The binder covered a surface of the target, a DUF6968 domain-containing protein, where strands lie beside a helical face that mixes hydrophobic, polar and charged side chains. It was an 84-residue minibinder that met this surface mainly through its first and fourth helices.

Target sequence: MSTEQDDFQVSLERRLKVQRNPDSIVDIIIQIGYPKWTEPDIEARCPVAIRGDLGRVSDIAGIDPIDAMKNALTFVETYLKQKDSQTKVLWPDGESYF

Starting binder sequence: MKIKRKLEILLINLEFIKLIYPKNSPVYSAIELVEEFVKEKIEKDPDYFGDVSFSELEEIFKKYGKNPDVEELKEFIKELLFKQ

Folding the sequences together gives this model.
């Protein structure tokens, strides 16, 4: 039920900030897990979380573990670009992420 | 068959991505049209989704003009389906 939400081993992590306006800056943390087969030779999944924002995202699917990791990274980049068009996504030191 | 598998994977991922956008947004609408198109292709001809099929997908995206968020969706779909 909530097992997948709680515990995935983080393989990659990136800390960012989101500025909705000059007075509202919040921290977010991008976390990518280890991709793994969920159905051998058929489907793989890669855990993703955007802590402080979307939270635990459902695992991103791929045709194999490499594809699942690629798709997970593409999903995160797509989401951040869309978020940056509405709010400002920043590195922790305040530089623009994009 | 790998192409059918890729279409099934696309559908799974589109359900997640759809939730990013407001239900009344052009991107949400475009995603639903793509899902409908892909489901129909899987049912009728699961072994064929090549260049001709992407041309049909391009018709869906033309309805939304040069919307930047729809362009990002199109790029995502291209990466999932055709980058091997």

At the start, binder helix 1 ran from the target's strand residues I42, A61 and I63 to its helical F75, Y79 and Q82, while helix 4 rested on target N71 and T74. All structures and binding effects here were predicted by computation, and none was measured in a laboratory. Each variant carried swaps in the binder and was compared with the baseline, the best design up to that point.

## Variant 1: positions 13 and 83

N13→G removed a helix 1 side chain that lay against target A61 and hydrogen-bonded to its backbone, while K83→P replaced a loop residue that grazed target K70. With these swaps, affinity was predicted to fall. No reliable pose emerged, but losing the hydrogen bond and placing flexible glycine in a helix were plausible costs.

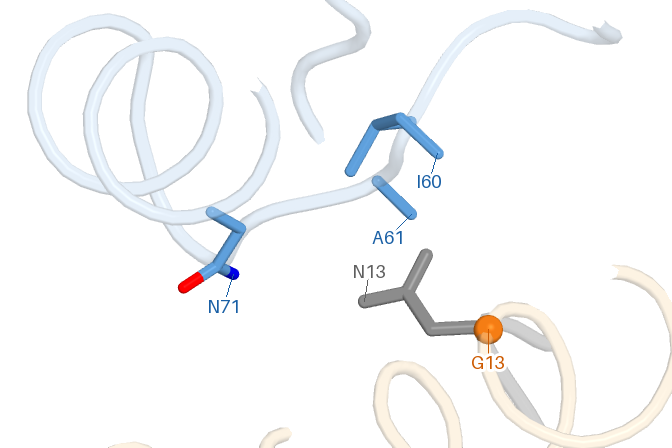
N13→G is laid onto the earlier design's pose near target I60, A61 and N71, with the old side chain gray, the new residue orange and target residues blue. Throughout, dashed lines are the polar contacts of just the one model drawn; the description keeps to bonds found in a majority of the models.

## Variant 2: positions 13, 20 and 76

N13→Y, I20→E and F76→Y changed the binder's contacts with, respectively, target A61, the F75/Y79/Q82 patch and T74. My guess from the prediction was that they weakened binding. The binder could not be placed with confidence. Tyrosine may have been too bulky at position 13, and glutamate is costly to bury against aromatic rings, but these effects were not separated.

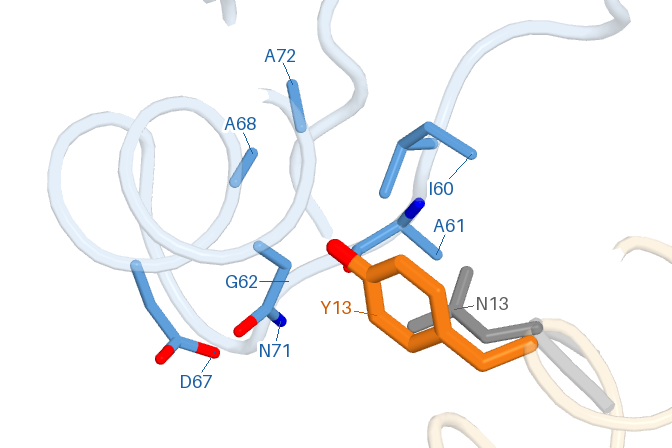
N13→Y is laid onto the earlier design's pose among target residues including A61, G62, D67 and N71.

## Variant 3: positions 9 and 83

I9→V shortened a helix 1 residue resting on target A61 and G62, and K83→V replaced the lysine near target K70. Carrying both, the modelled complex appeared less stable than the baseline. Its geometry was uncertain, though valine may have reached less well across a surface made of such small residues.

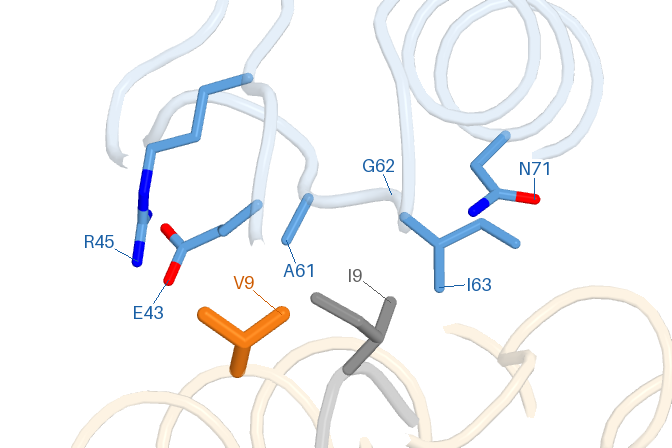
I9→V is shown with nearby target residues, including A61, G62 and I63.

## Variant 4: positions 12 and 79

I12→L reshaped a helix 1 contact with target A61, and E79→K reversed a helix 4 charge that brushed target K70 and T74. The binder's expected affinity fell. There was no dependable pose to explain why, and the starting design remained the baseline.

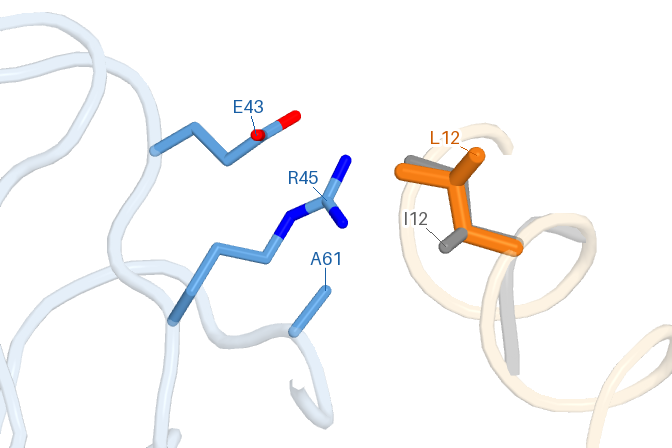
I12→L is shown beside target E43, R45 and A61.

## Variant 5: positions 6 and 76

K6→R changed the helix 1 residue lying on target I63, and F76→A removed a helix 4 ring that met target T74. My reading of the computation was that the pair strengthened binding, and it became the baseline. Binder R6 kept the I63 contact, while A76 sat against target T78. The smaller side chain may have let helix 4 settle more comfortably, although either swap could have supplied the gain.

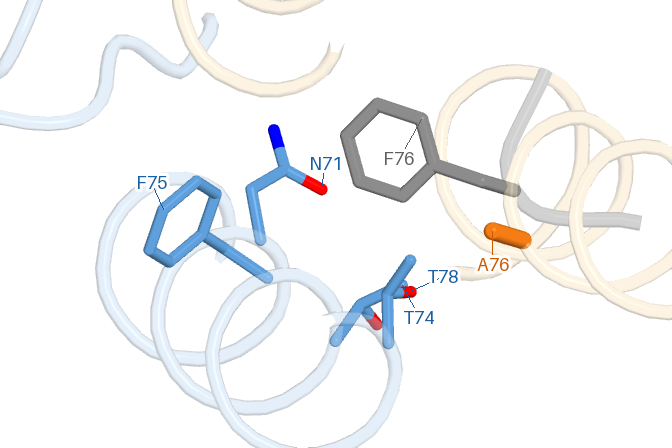
F76→A is shown with target N71, T74, F75 and T78.

## Variant 6: positions 6 and 12

R6→K restored lysine at the contact with target I63, and I12→K put a charge where isoleucine had covered target A61. With both, the predicted complex looked far less stable than the baseline. No trustworthy arrangement was found, leaving open whether the reversion, the new charge or their combination was responsible.

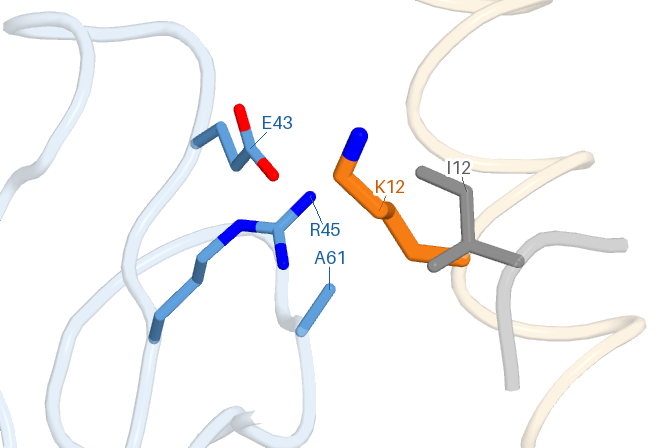
I12→K is shown near target E43, R45 and A61.

## Variant 7: positions 13 and 69

N13→S shortened the hydrogen-bonding partner of target A61, and D69→Y replaced a helix 4 residue that only skimmed target S85. Once the binder carried them, its computed affinity dropped sharply. The new contacts were unresolved. Serine is polar but may have been too short to reach the backbone as asparagine did, and the added tyrosine could also have contributed.

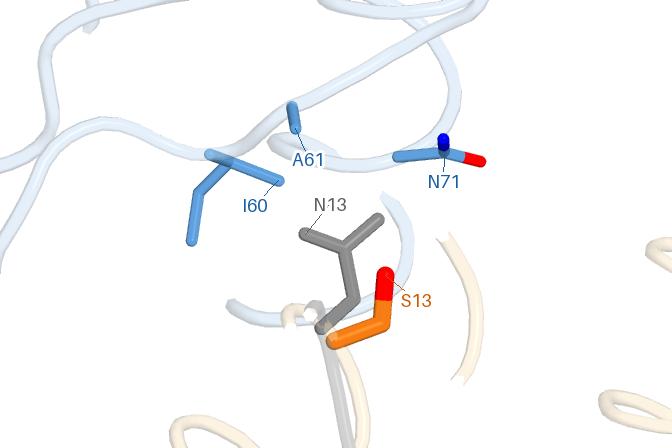
N13→S is shown with target I60, A61 and N71.

## Variant 8: positions 1, 21 and 80

M1→L and Y21→L altered loop residues touching target I63 and Q82, respectively, while L80→T altered the helix 4 contact with target N71 and T74. I took the prediction to mean much weaker binding. Without a firm pose, the cause was unclear, though threonine offers less nonpolar surface than leucine and suits helices less well.

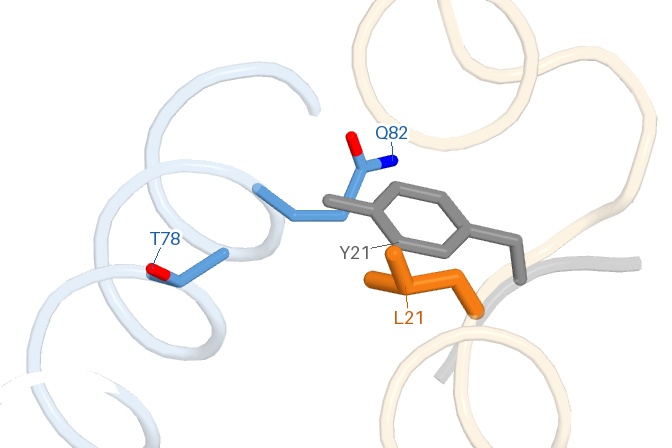
Y21→L is shown beside target T78 and Q82.

## Variant 9: positions 13, 21 and 76

N13→H, Y21→F and A76→T replaced residues contacting target A61, Q82 and T78, in that order. Carrying all three, the modelled complex appeared much less stable than the baseline and had no well-defined pose. A histidine ring may not have reproduced asparagine's hydrogen-bond geometry, consistent with the earlier losses involving position 13.

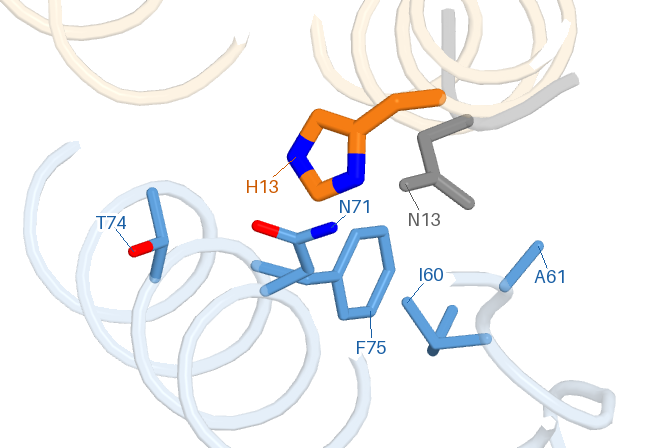
N13→H is shown among target I60, A61, N71, T74 and F75.

## Variant 10: positions 9, 13 and 80

I9→S and N13→S shrank the side chains over the target's A61/G62 stretch, and L80→T shrank the one over target N71 and T74. With these swaps, affinity was predicted to fall steeply, so variant 5 stayed the baseline. The binder's placement was uncertain, but small polar residues probably gave up packing on both helices at once.

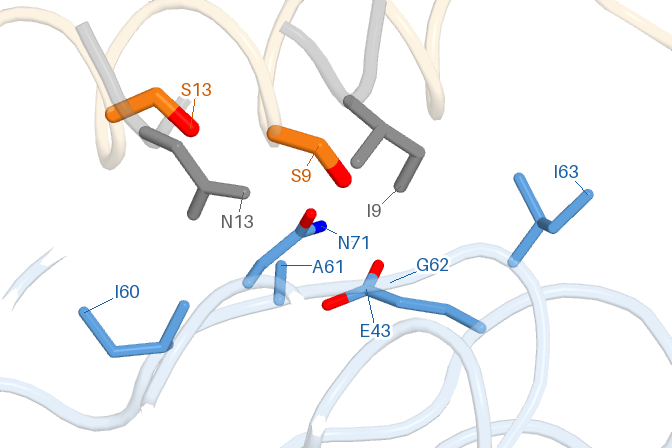
I9→S and N13→S are shown with target residues including A61, G62, I63 and N71.

## Variant 11: positions 16 and 80

F16→S removed a helix 1 ring spanning target S58, D59, I60 and F75, while L80→M changed the residue on target N71 and T74. My guess from the modelling was that the pair greatly strengthened binding, and both swaps were carried forward.

Binder S16 touched only target F75, M80 kept leucine's partners, and binder M1 lost its contact with target I63. These reduced contacts did not explain the gain. Perhaps the ring had crowded the target strand, or flexible methionine fitted the target helix better. Neither swap was tested alone.

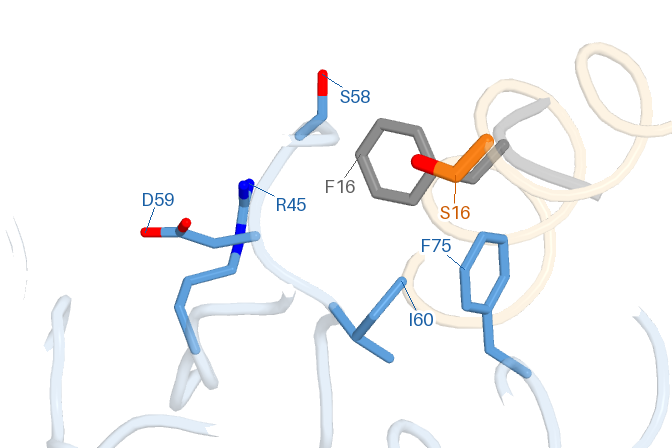
F16→S is shown with target R45, S58, D59, I60 and F75.

## Variant 12: positions 80 and 84

M80→R put a charge at the contact with target N71 and T74, and Q84→W enlarged a terminal residue that lightly touched target I63, D67 and K70. The computed complex appeared far less stable than the baseline.

Binder W84 lay on target I63, but R80 scarcely reached N71. Elsewhere, binder R5 lost its hydrogen bond to the target's I42 backbone, and binder I17 and E72 parted from target F75 and K81, respectively. Such scattered losses suggested that the binder had shifted, possibly because arginine fitted poorly where methionine had packed.

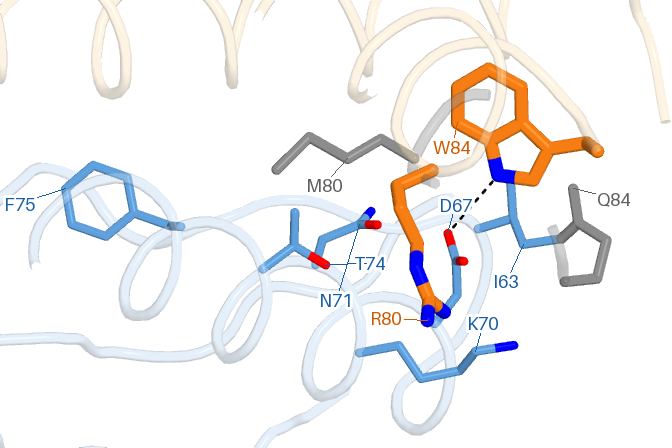
M80→R and Q84→W are shown with target residues including I63, D67, N71 and T74.

## Variant 13: positions 20 and 83

I20→V trimmed the helix 1 residue against target F75, T78, Y79 and Q82. K83→P replaced a lysine that by then made a backbone hydrogen bond with target K70. With both, predicted affinity held about steady, and the baseline was kept.

Binder V20 lost target T78 but retained the rest of the patch. P83 leaned on K70 without the hydrogen bond, and binder E79 gained one to target T74. These small changes may have offset each other. The tolerance of proline here also pointed to N13→G as the likelier problem in variant 1.

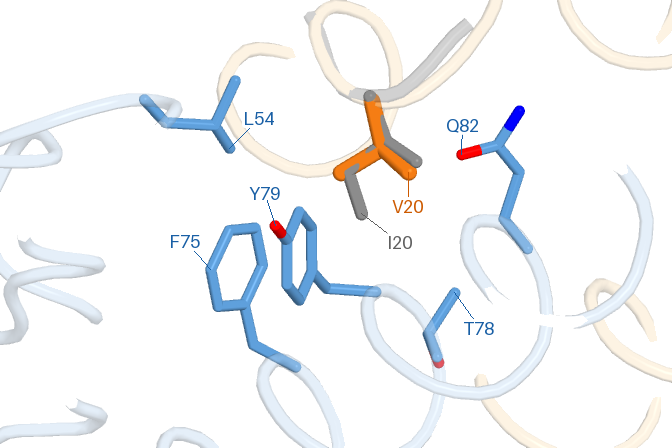
I20→V is shown among target L54, F75, T78, Y79 and Q82.

## Variant 14: positions 54, 79 and 83

F54→I changed a helix 3 residue with no persistent target contact, while E79→R and K83→G changed residues that each made a backbone hydrogen bond with target K70. I read the prediction as stronger binding, and this variant became the baseline.

Binder R79 formed a salt bridge with target E77, G83 kept the backbone bond, and binder M1 returned to target I63. Offering a positive charge to a target glutamate plausibly helped, and a backbone bond needs no lysine side chain. Still, no swap was isolated, and the loss in variant 4, which included E79→K, showed that a positive charge there guaranteed nothing.

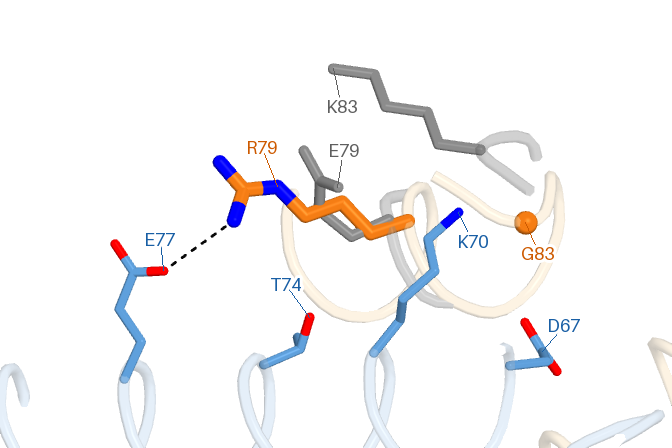
E79→R and K83→G are shown with target D67, K70, T74 and E77.

## Variant 15: positions 6, 79 and 83

R6→K replaced an arginine that lay on target I63 and now also paired with target D67. R79→E replaced the partner of target E77, and G83→K the residue bonded to target K70. Carrying these reversions, the modelled complex appeared less stable than the baseline.

Binder K6 still touched I63, E79 rested on target T74, and both E79 and K83 made backbone hydrogen bonds with K70. The salt bridges to D67 and E77 were gone, which was the likeliest reason for the decline.

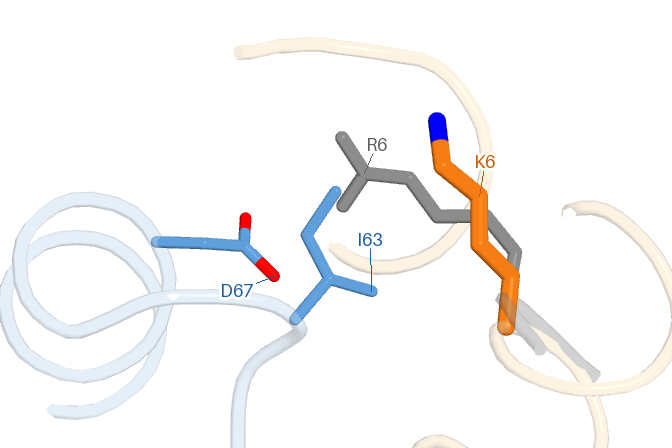
R6→K is shown beside target I63 and D67.

## Variant 16: positions 12 and 75

I12→K replaced the isoleucine on target A61, and E75→K reversed a helix 4 charge with no lasting target contact. With this pair, expected affinity stayed about level, and the baseline was unchanged.

Binder K12 lay along target E43 and formed a salt bridge with it, but also approached the positive target R45, so attraction and repulsion may have cancelled. Lysine's acceptance here suggested that the large loss in variant 6 depended on R6→K or on that earlier baseline.

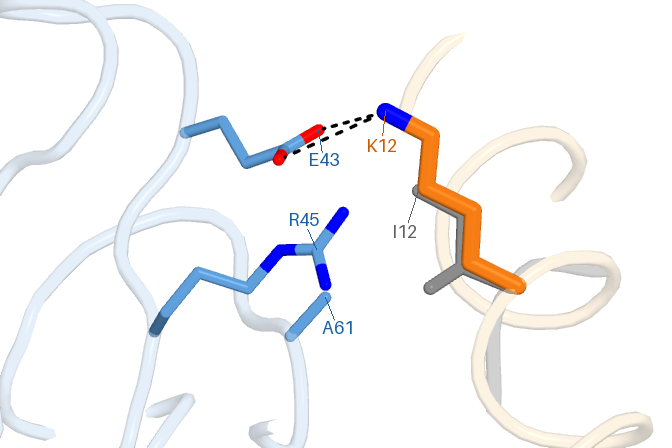
I12→K is shown with target E43, R45 and A61.

## What the predictions favored

The best design overall was variant 14, which had a confidently modelled interface and was predicted to bind far better than the start. It carried K6→R, F16→S, F54→I, F76→A, E79→R, L80→M and K83→G.

Final binder sequence: MKIKRRLEILLINLESIKLIYPKNSPVYSAIELVEEFVKEKIEKDPDYFGDVSISELEEIFKKYGKNPDVEELKEAIKRMLFGQ

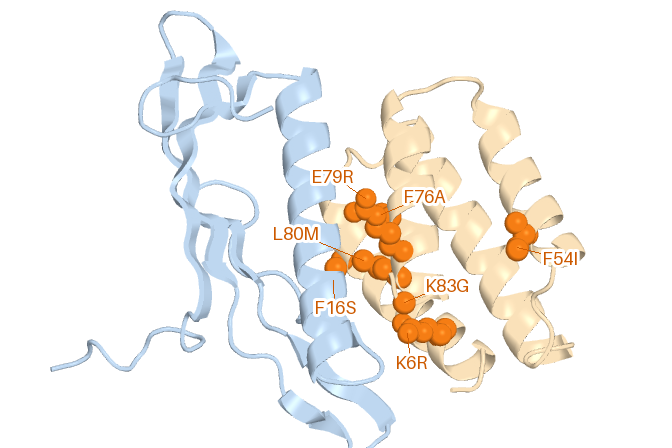
The whole final complex is shown with the target pale blue, the binder pale orange and the side chains that differ from the start as orange spheres.

Along the target's strands, the predictions favored binder N13 bonded to the backbone of target A61, with nonpolar I9 and the more negotiable I12 beside it, and binder R5 bonded to the backbone of target I42. The aromatic patch at target F75 and Y79 suited aliphatic side chains at binder positions 17 and 20, with binder Y21 on neighboring Q82. Target N71 and T74 suited a long nonpolar residue, such as methionine, at position 80. The best design also kept positions 16, 76 and 83 small, and matched charges by pairing binder R6, R79 and E72 with target D67, E77 and K81, respectively.

The predictions disfavored every variant that replaced binder N13, shortened I9, returned R6 to lysine, put glutamate at position 20, or put threonine or arginine at position 80. Because swaps always came in groups, these were tendencies rather than isolated effects. Together they favored a binder that preserved its backbone hydrogen bonds, packed without excess bulk and met the charges along the target helix with opposite ones.